# Fitting a nanobody to a plasmid stabilization protein

A protein surface that mixes hydrocarbon with charge poses a double problem. A binder has to cover the nonpolar side chains while leaving the charged groups with either water or a suitable partner. The target here, a plasmid stabilization system protein, presented such a surface across its helices and a neighboring strand. All structures and outcomes below came from computational prediction, not measurement, and real binding may differ.

Target sequence: MVTVAYHPHFEKTIRKISDARVREHVKQQIIKVIENPSTGKPMRYCRKQTREVYIPPFRLSYWYDKRQDTIVFLALYHKDEQ

Starting nanobody sequence: QVQLQESGGGSVQAGGSLRLSCVASGSVFSIFTMDWYRQAPGKQRELVAGISNTGSTKYGDFVKGRFTISRDNAKNTVYLQMDSLKPEDTAVYYCAAILFPWRSEDDYYWGHGTQVTVSS

Numbering runs sequentially along each chain and follows no antibody scheme. In the starting model, the binder's CDR1 loop lay against target Met1, Val4 and Ile34. Its CDR3 loop reached from target Tyr6 and Ile14 across to Arg23 and Lys27. Each candidate carried mutations in the binder and was compared with the baseline, the best design up to that point.

## D107E/Y109Q

Under D107E/Y109Q, predicted affinity for the target went down. In CDR3, Asp107 had formed salt bridges with target Arg23 and Lys27, while Tyr109 had grazed target Glu24, Lys27 and Ile31. Glutamate kept the charge but lengthened its reach, and glutamine removed a ring. The candidate could not be placed reliably, so neither mutation could be singled out. The baseline stayed.

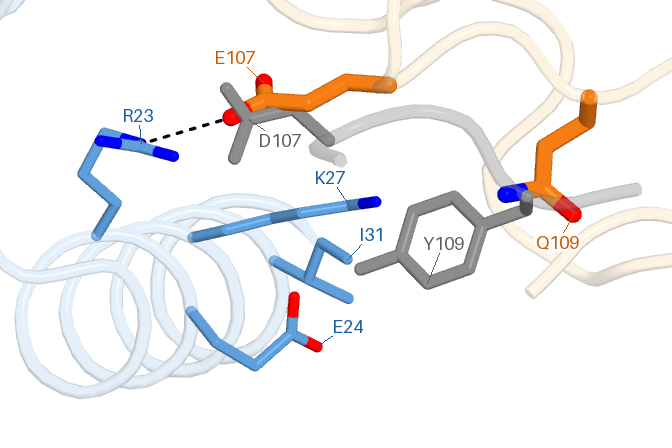
D107E/Y109Q near target Arg23, Glu24, Lys27 and Ile31, with old side chains in gray, new ones in orange and target residues in blue. These views use one predicted model apiece and draw its polar contacts as dashes; a bond that most other predictions lack is treated as absent in the text.

## V28T/I31A

Where V28T/I31A was made, this binder's predicted affinity was roughly preserved. In CDR1, Thr28 kept valine's contact with target Ile34 and also reached Glu35. The smaller Ala31 still touched target Val4 but no longer met Ile34. Modest gains and losses may have cancelled, and the pair was not carried forward.

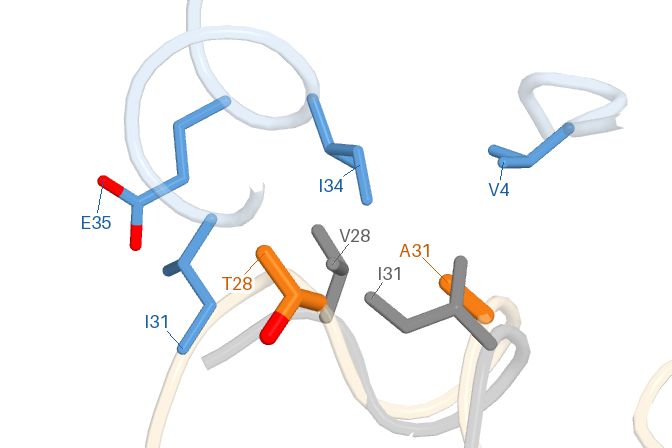
V28T/I31A beside target Val4, Ile31, Ile34 and Glu35.

## L99F

The L99F change seemed to help binding in the model. Leu99 in CDR3 had rested on target Lys27, whereas phenylalanine extended across Lys27, Ile30 and Ile31 of the same helix. The broad ring probably covered more hydrocarbon, including the nonpolar stem of the lysine. Binder Phe100 also gained a backbone hydrogen bond to target Tyr6. This candidate became the baseline.

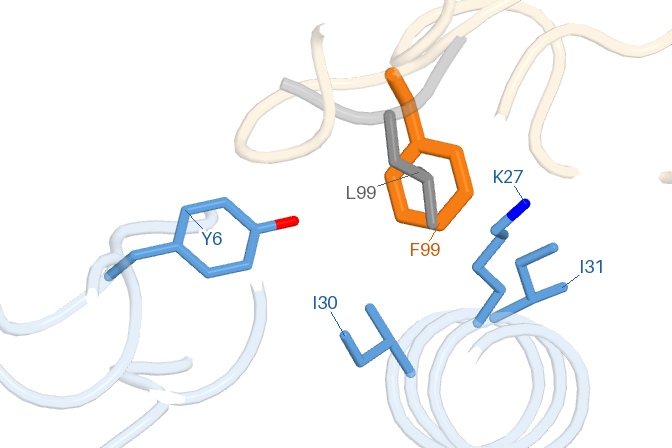
L99F with target Tyr6, Lys27, Ile30 and Ile31.

## W102F/R103Q

Under W102F/R103Q, computed affinity went up. Trp102 had packed against target Ile14, Arg23, Val26 and Lys27, and the smaller phenylalanine kept these partners while reaching Ile30. Neutral Gln103 only brushed target Arg15, where Arg103 had held another positive charge close by. Binder Asp106 also gained a salt bridge with target Arg23. Better fit and less repulsion were both plausible causes, and both mutations entered the baseline.

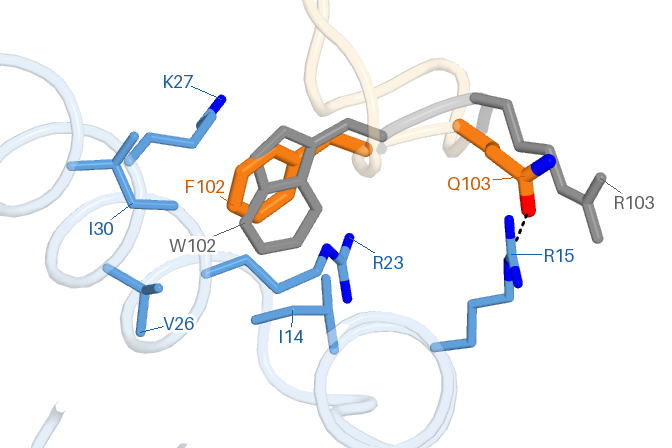
W102F/R103Q among target Ile14, Arg15, Arg23, Val26, Lys27 and Ile30.

## I31A/F100S

Where I31A/F100S was made, predicted affinity climbed. Binder residue 31 traded contact with target Ile34 for Val4. Ser100 only skimmed target Tyr6, Glu11 and Arg15, giving up phenylalanine's packing and backbone hydrogen bond. However, binder Ser30 and Asn53 gained hydrogen bonds to the backbone of target Val2 and Val4, respectively, and binder Pro101 reached target Phe10. Removing bulk may have let the loops settle against the strand. Both mutations were kept.

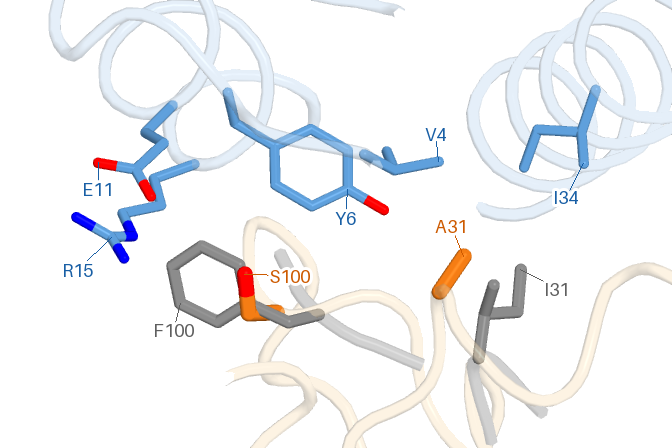
I31A/F100S near target Val4, Tyr6, Glu11, Arg15 and Ile34.

## S27T/S100A

The S27T/S100A change seemed to hurt predicted binding. Residue 27 in CDR1 remained peripheral, shifting its light contact from target Ile34 and Glu35 to Ile31. Ala100 packed on target Tyr6, but binder Ala31 lost target Val4 and binder Phe99 lost target Ile31. With other contacts gained, the cause of the decline was unclear. The baseline was unchanged.

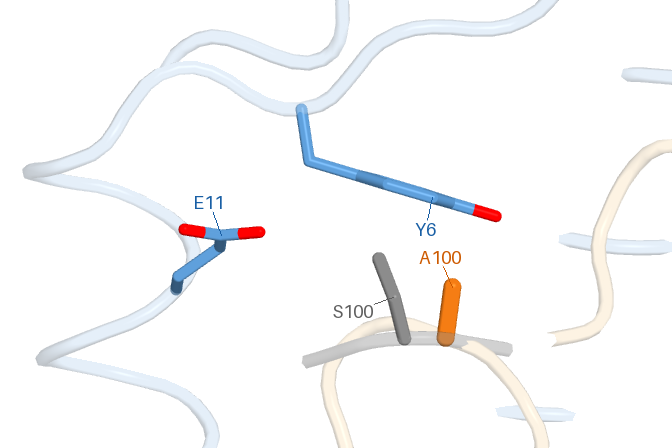
S100A beside target Tyr6 and Glu11.

## S100L/Q103E

Under S100L/Q103E, predicted affinity fell sharply. Leu100 packed on target Tyr6 and made a backbone hydrogen bond to it. Gln103 had rested on target Arg15 in the baseline, yet glutamate, despite its complementary charge, found no lasting partner. Binder Asn53 lost its bond to the target strand, and binder Asp106 lost its salt bridge with target Arg23. The loops may have been displaced, and the pair was discarded.

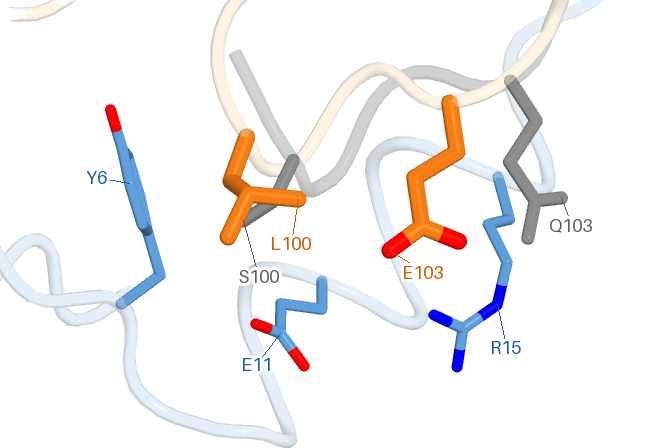
S100L/Q103E with target Tyr6, Glu11 and Arg15.

## Y109S

Where Y109S was made, modelled affinity slipped. Tyr109 had packed against target Lys27, and serine made no persistent contact. As the only mutation, it showed that this position at the edge of the interface mattered, probably because a ring could cover the lysine's hydrocarbon stem where a short side chain could not. Tyrosine was retained.

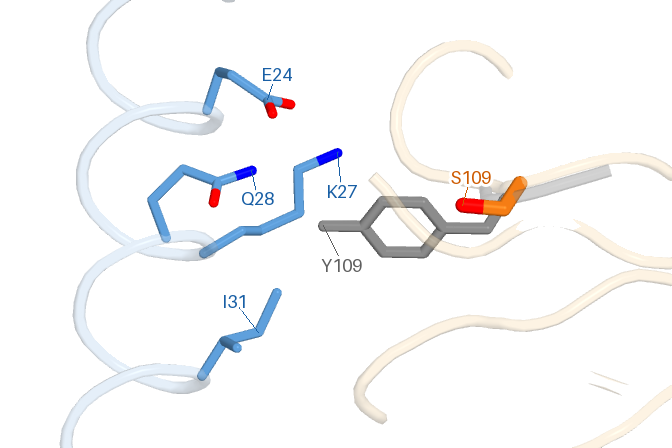
Y109S near target Glu24, Lys27, Gln28 and Ile31.

## S27N/F102D

The S27N/F102D change seemed to hurt predicted binding badly, and no dependable complex emerged. Binder Ser27 had been marginal, but Phe102 had sat among target Ile14, Val26, Ile30 and the stems of Arg23 and Lys27. Stripping water from a carboxylate in such surroundings is costly, which made aspartate the likelier cause. Neither mutation was kept.

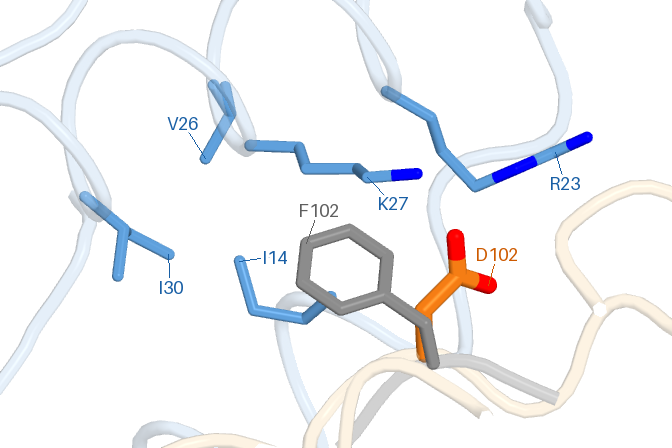
F102D with target Ile14, Arg23, Val26, Lys27 and Ile30.

## S30D/F99T

Under S30D/F99T, predicted affinity dropped steeply, and the model found no convincing placement. Binder Ser30 had touched target Met1 and hydrogen-bonded to the backbone of Val2, while Phe99 had covered target Lys27, Ile30 and Ile31. Aspartate lacks serine's hydroxyl donor, and threonine offers little nonpolar surface, so either could have contributed. The baseline stood.

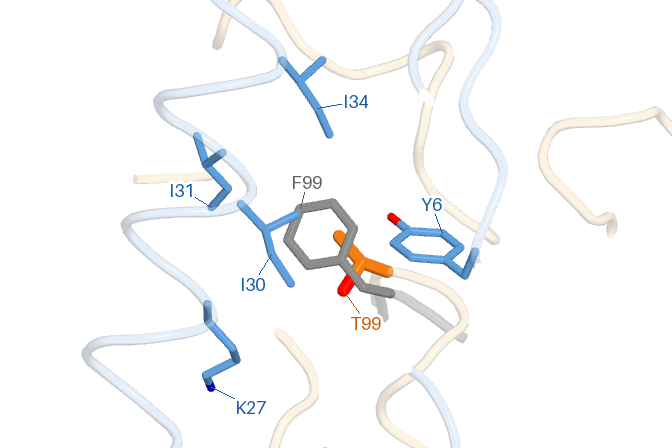
F99T with target Tyr6, Lys27, Ile30, Ile31 and Ile34.

## F99L/S100L

Where F99L/S100L was made, computed affinity fell a long way. Leu99 held only target Ile31, losing the ring's contacts with Lys27 and Ile30. Leu100 packed on target Tyr6 more than serine had, and binder Gln103 gained a hydrogen bond to target Arg15, but these evidently did not compensate. The candidate was set aside.

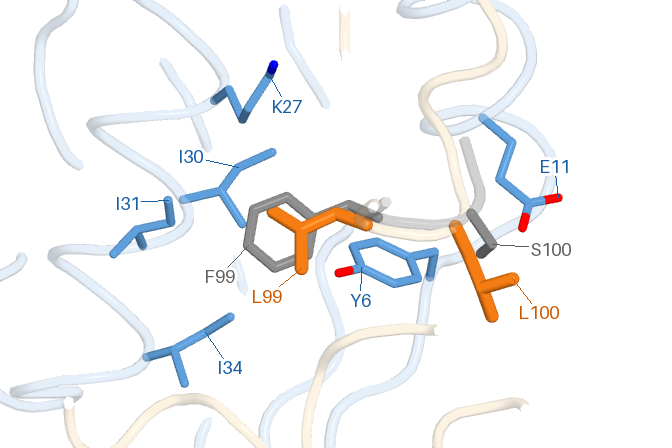
F99L/S100L among target Tyr6, Glu11, Lys27, Ile30, Ile31 and Ile34.

## F99L/S104T

The F99L/S104T change seemed to hurt binding in the model. Leu99 again covered less of the helix, this time just target Ile30. Ser104 in CDR3 had hydrogen-bonded to target Arg23, which threonine merely brushed. The decline agreed with the earlier isolated preference for phenylalanine at 99, although the lost bond may have added to it. The baseline remained.

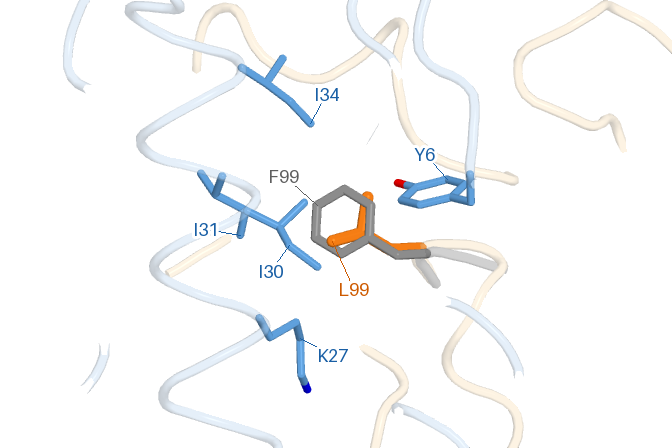
F99L near target Tyr6, Lys27, Ile30, Ile31 and Ile34.

## S30T/S100P

Under S30T/S100P, predicted affinity went up. Thr30 preserved serine's contact with target Met1 and its bond to the Val2 backbone. Pro100 replaced serine's glancing contacts with packing on target Tyr6, and its backbone accepted a hydrogen bond from Arg15. Binder Pro101 and Ala31 gained backbone bonds to target Arg15 and Tyr6, respectively, and binder Asp107 regained a salt bridge with target Lys27. Consecutive prolines may have held CDR3 in a suitable shape, though threonine's share was unknown. This became the baseline.

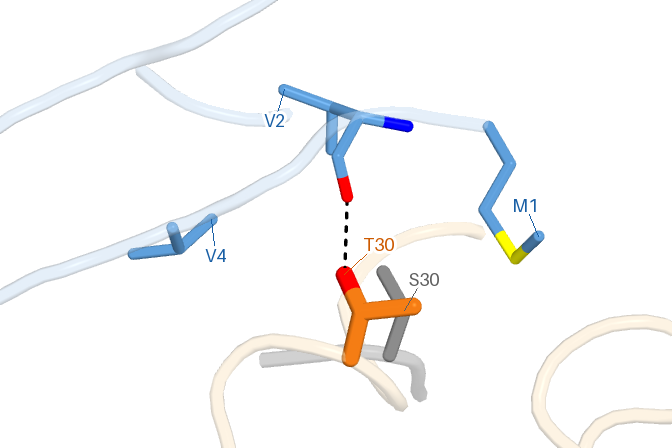
S30T beside target Met1, Val2 and Val4.

## P100Y/S104D

Where P100Y/S104D was made, predicted affinity dropped markedly. Tyr100 packed on target Tyr6 and Glu11 but lacked proline's backbone bond to Arg15, and binder Ala31 lost its bond to target Tyr6. Asp104 turned a hydrogen bond with target Arg23 into a salt bridge. That attractive pairing did not rescue the candidate, perhaps because bulk at 100 disturbed the loops. Neither mutation was adopted.

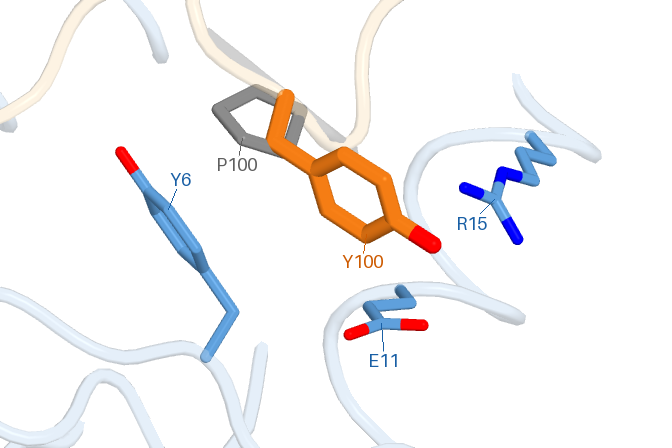
P100Y with target Tyr6, Glu11 and Arg15.

## F99S/P101W

The F99S/P101W change seemed to hurt modelled binding severely. Ser99 lost hold of the target helix. Trp101 kept proline's contacts with target Tyr6, Phe10, Glu11 and Ile14 and added Ile30, but lacked the backbone bond to Arg15. Binder Val28 and Thr30 also lost packing, suggesting that CDR1 had shifted. A ring at 101 apparently could not stand in for the one at 99, and the baseline held.

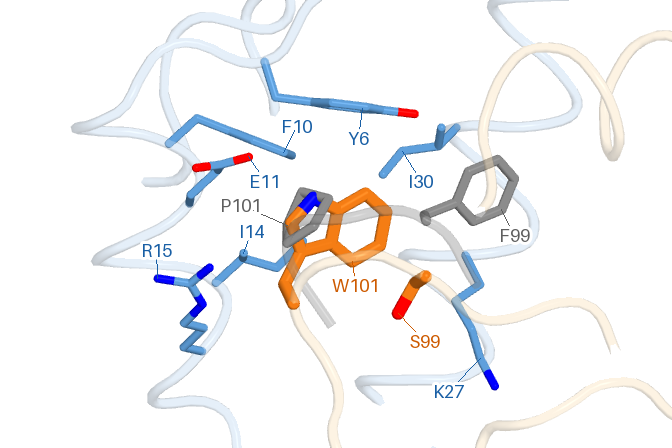
F99S/P101W among target Tyr6, Phe10, Glu11, Ile14, Arg15, Lys27 and Ile30.

## F102V/D107G

Under F102V/D107G, expected affinity went down greatly. Val102 only grazed target Ile14 and Arg23, so being nonpolar did not appear sufficient without phenylalanine's reach. Gly107 gave up aspartate's salt bridges with target Arg23 and Lys27 and its backbone bond to Lys27. Packing and charge pairing were lost together, leaving their separate costs unresolved. The pair was rejected.

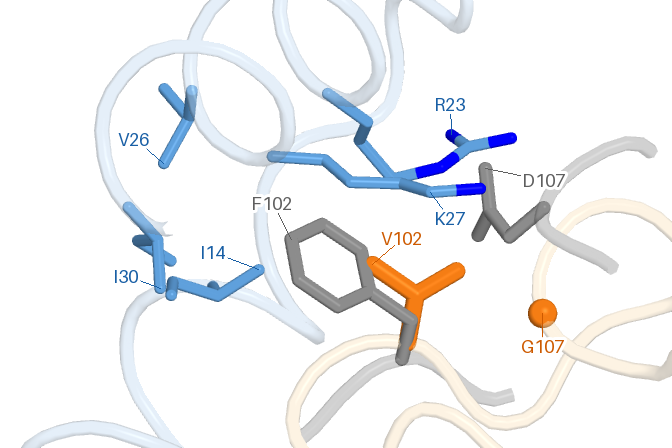
F102V/D107G with target Ile14, Arg23, Val26, Lys27 and Ile30.

## A31S/P101D

Where A31S/P101D was made, predicted affinity plunged, and the binder's position became uncertain. Serine added a hydroxyl where Ala31 had touched target Val4. Aspartate put a charge where Pro101 had packed against target Tyr6, Phe10, Ile14 and the acidic Glu11. Poor solvation, repulsion and a looser loop were all possible explanations. The baseline was kept.

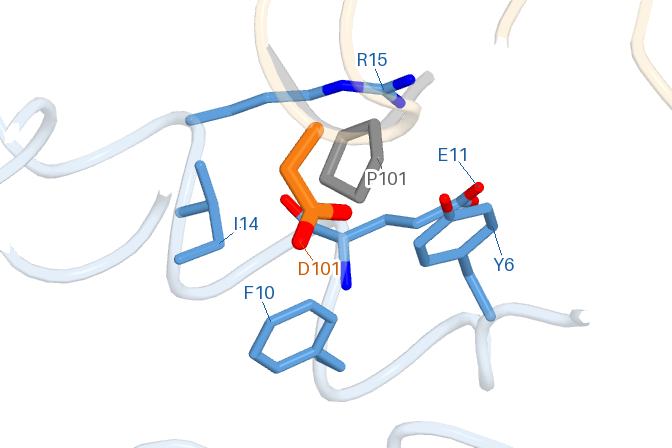
P101D, laid onto the baseline's pose, near target Tyr6, Phe10, Glu11, Ile14 and Arg15.

## T30M/F102P

The T30M/F102P change seemed to hurt predicted binding greatly. Met30 packed on target Val2 and Val4 but could not supply threonine's hydroxyl bond. Pro102 left phenylalanine's pocket vacant and only brushed target Arg15, while binder Pro100 and Pro101 lost their backbone bonds to that arginine. Proline here may have both removed packing and bent the loop. Neither mutation was carried forward.

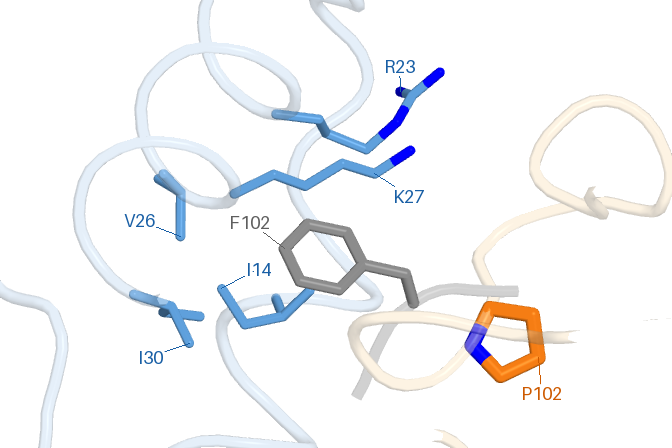
F102P with target Ile14, Arg23, Val26, Lys27 and Ile30.

## V28I/T30F

Under V28I/T30F, computed affinity declined steeply. Ile28 kept valine's contacts with target Ile31 and Ile34. Phe30 packed on target Met1, Val2 and Ile34 but forfeited the bond to the Val2 backbone. Binder Ala31 lost its contacts with target Val4 and Tyr6, suggesting that the ring had pushed CDR1 off the strand. The baseline was unchanged.

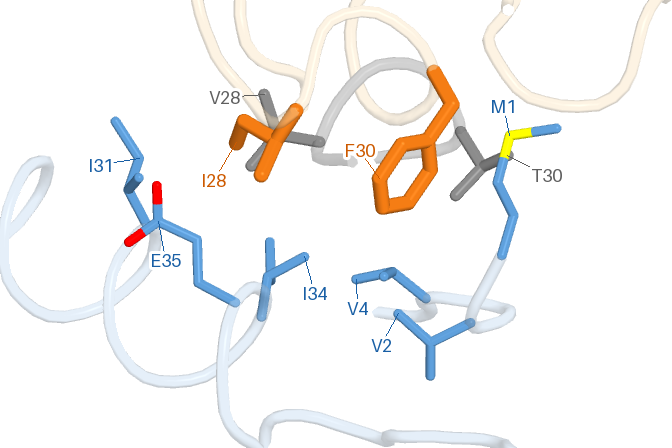
V28I/T30F beside target Met1, Val2, Val4, Ile31, Ile34 and Glu35.

## The resulting design

The best design was the S30T/S100P candidate, which differed from the start by S30T/I31A/L99F/F100P/W102F/R103Q. It was predicted to bind far better than the starting nanobody, with a confidently modelled interface.

Final sequence: QVQLQESGGGSVQAGGSLRLSCVASGSVFTAFTMDWYRQAPGKQRELVAGISNTGSTKYGDFVKGRFTISRDNAKNTVYLQMDSLKPEDTAVYYCAAIFPPFQSEDDYYWGHGTQVTVSS

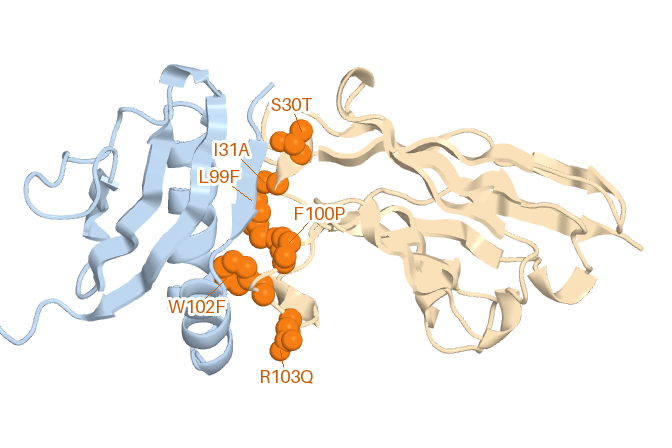
The final complex, with the target in pale blue, the binder in pale orange and side chains that differ from the start as orange spheres.

## What the target wanted from a binder

The predictions favored a nonpolar CDR3 core, with Phe99 across target Lys27, Ile30 and Ile31, Pro101 against target Tyr6, Phe10 and Ile14, and Phe102 among target Ile14, Val26 and Ile30. Candidates with nonaromatic residues at 99 or 102, or aspartate at 101, fared worse. Binder position 100 did best with proline, and adding bulk there accompanied large predicted losses.

Along the target strand, the models favored compact residues able to hydrogen-bond: threonine or serine at binder position 30, the backbone of Ala31, and Asn53 from CDR2. Large or charged side chains at 30 appeared best avoided, while binder Val28 supplied nonpolar cover for target Ile31 and Ile34.

At the basic rim, the favored arrangement put neutral Gln103 beside target Arg15, Ser104 and Asp106 at target Arg23, Asp107 between target Arg23 and Lys27, and Tyr109 near that lysine. Further acidic residues brought no predicted gain in the combinations tried. Only the preferences for Phe99 and Tyr109 rested on single mutations, so the others remained inferences from paired changes and modelled contacts.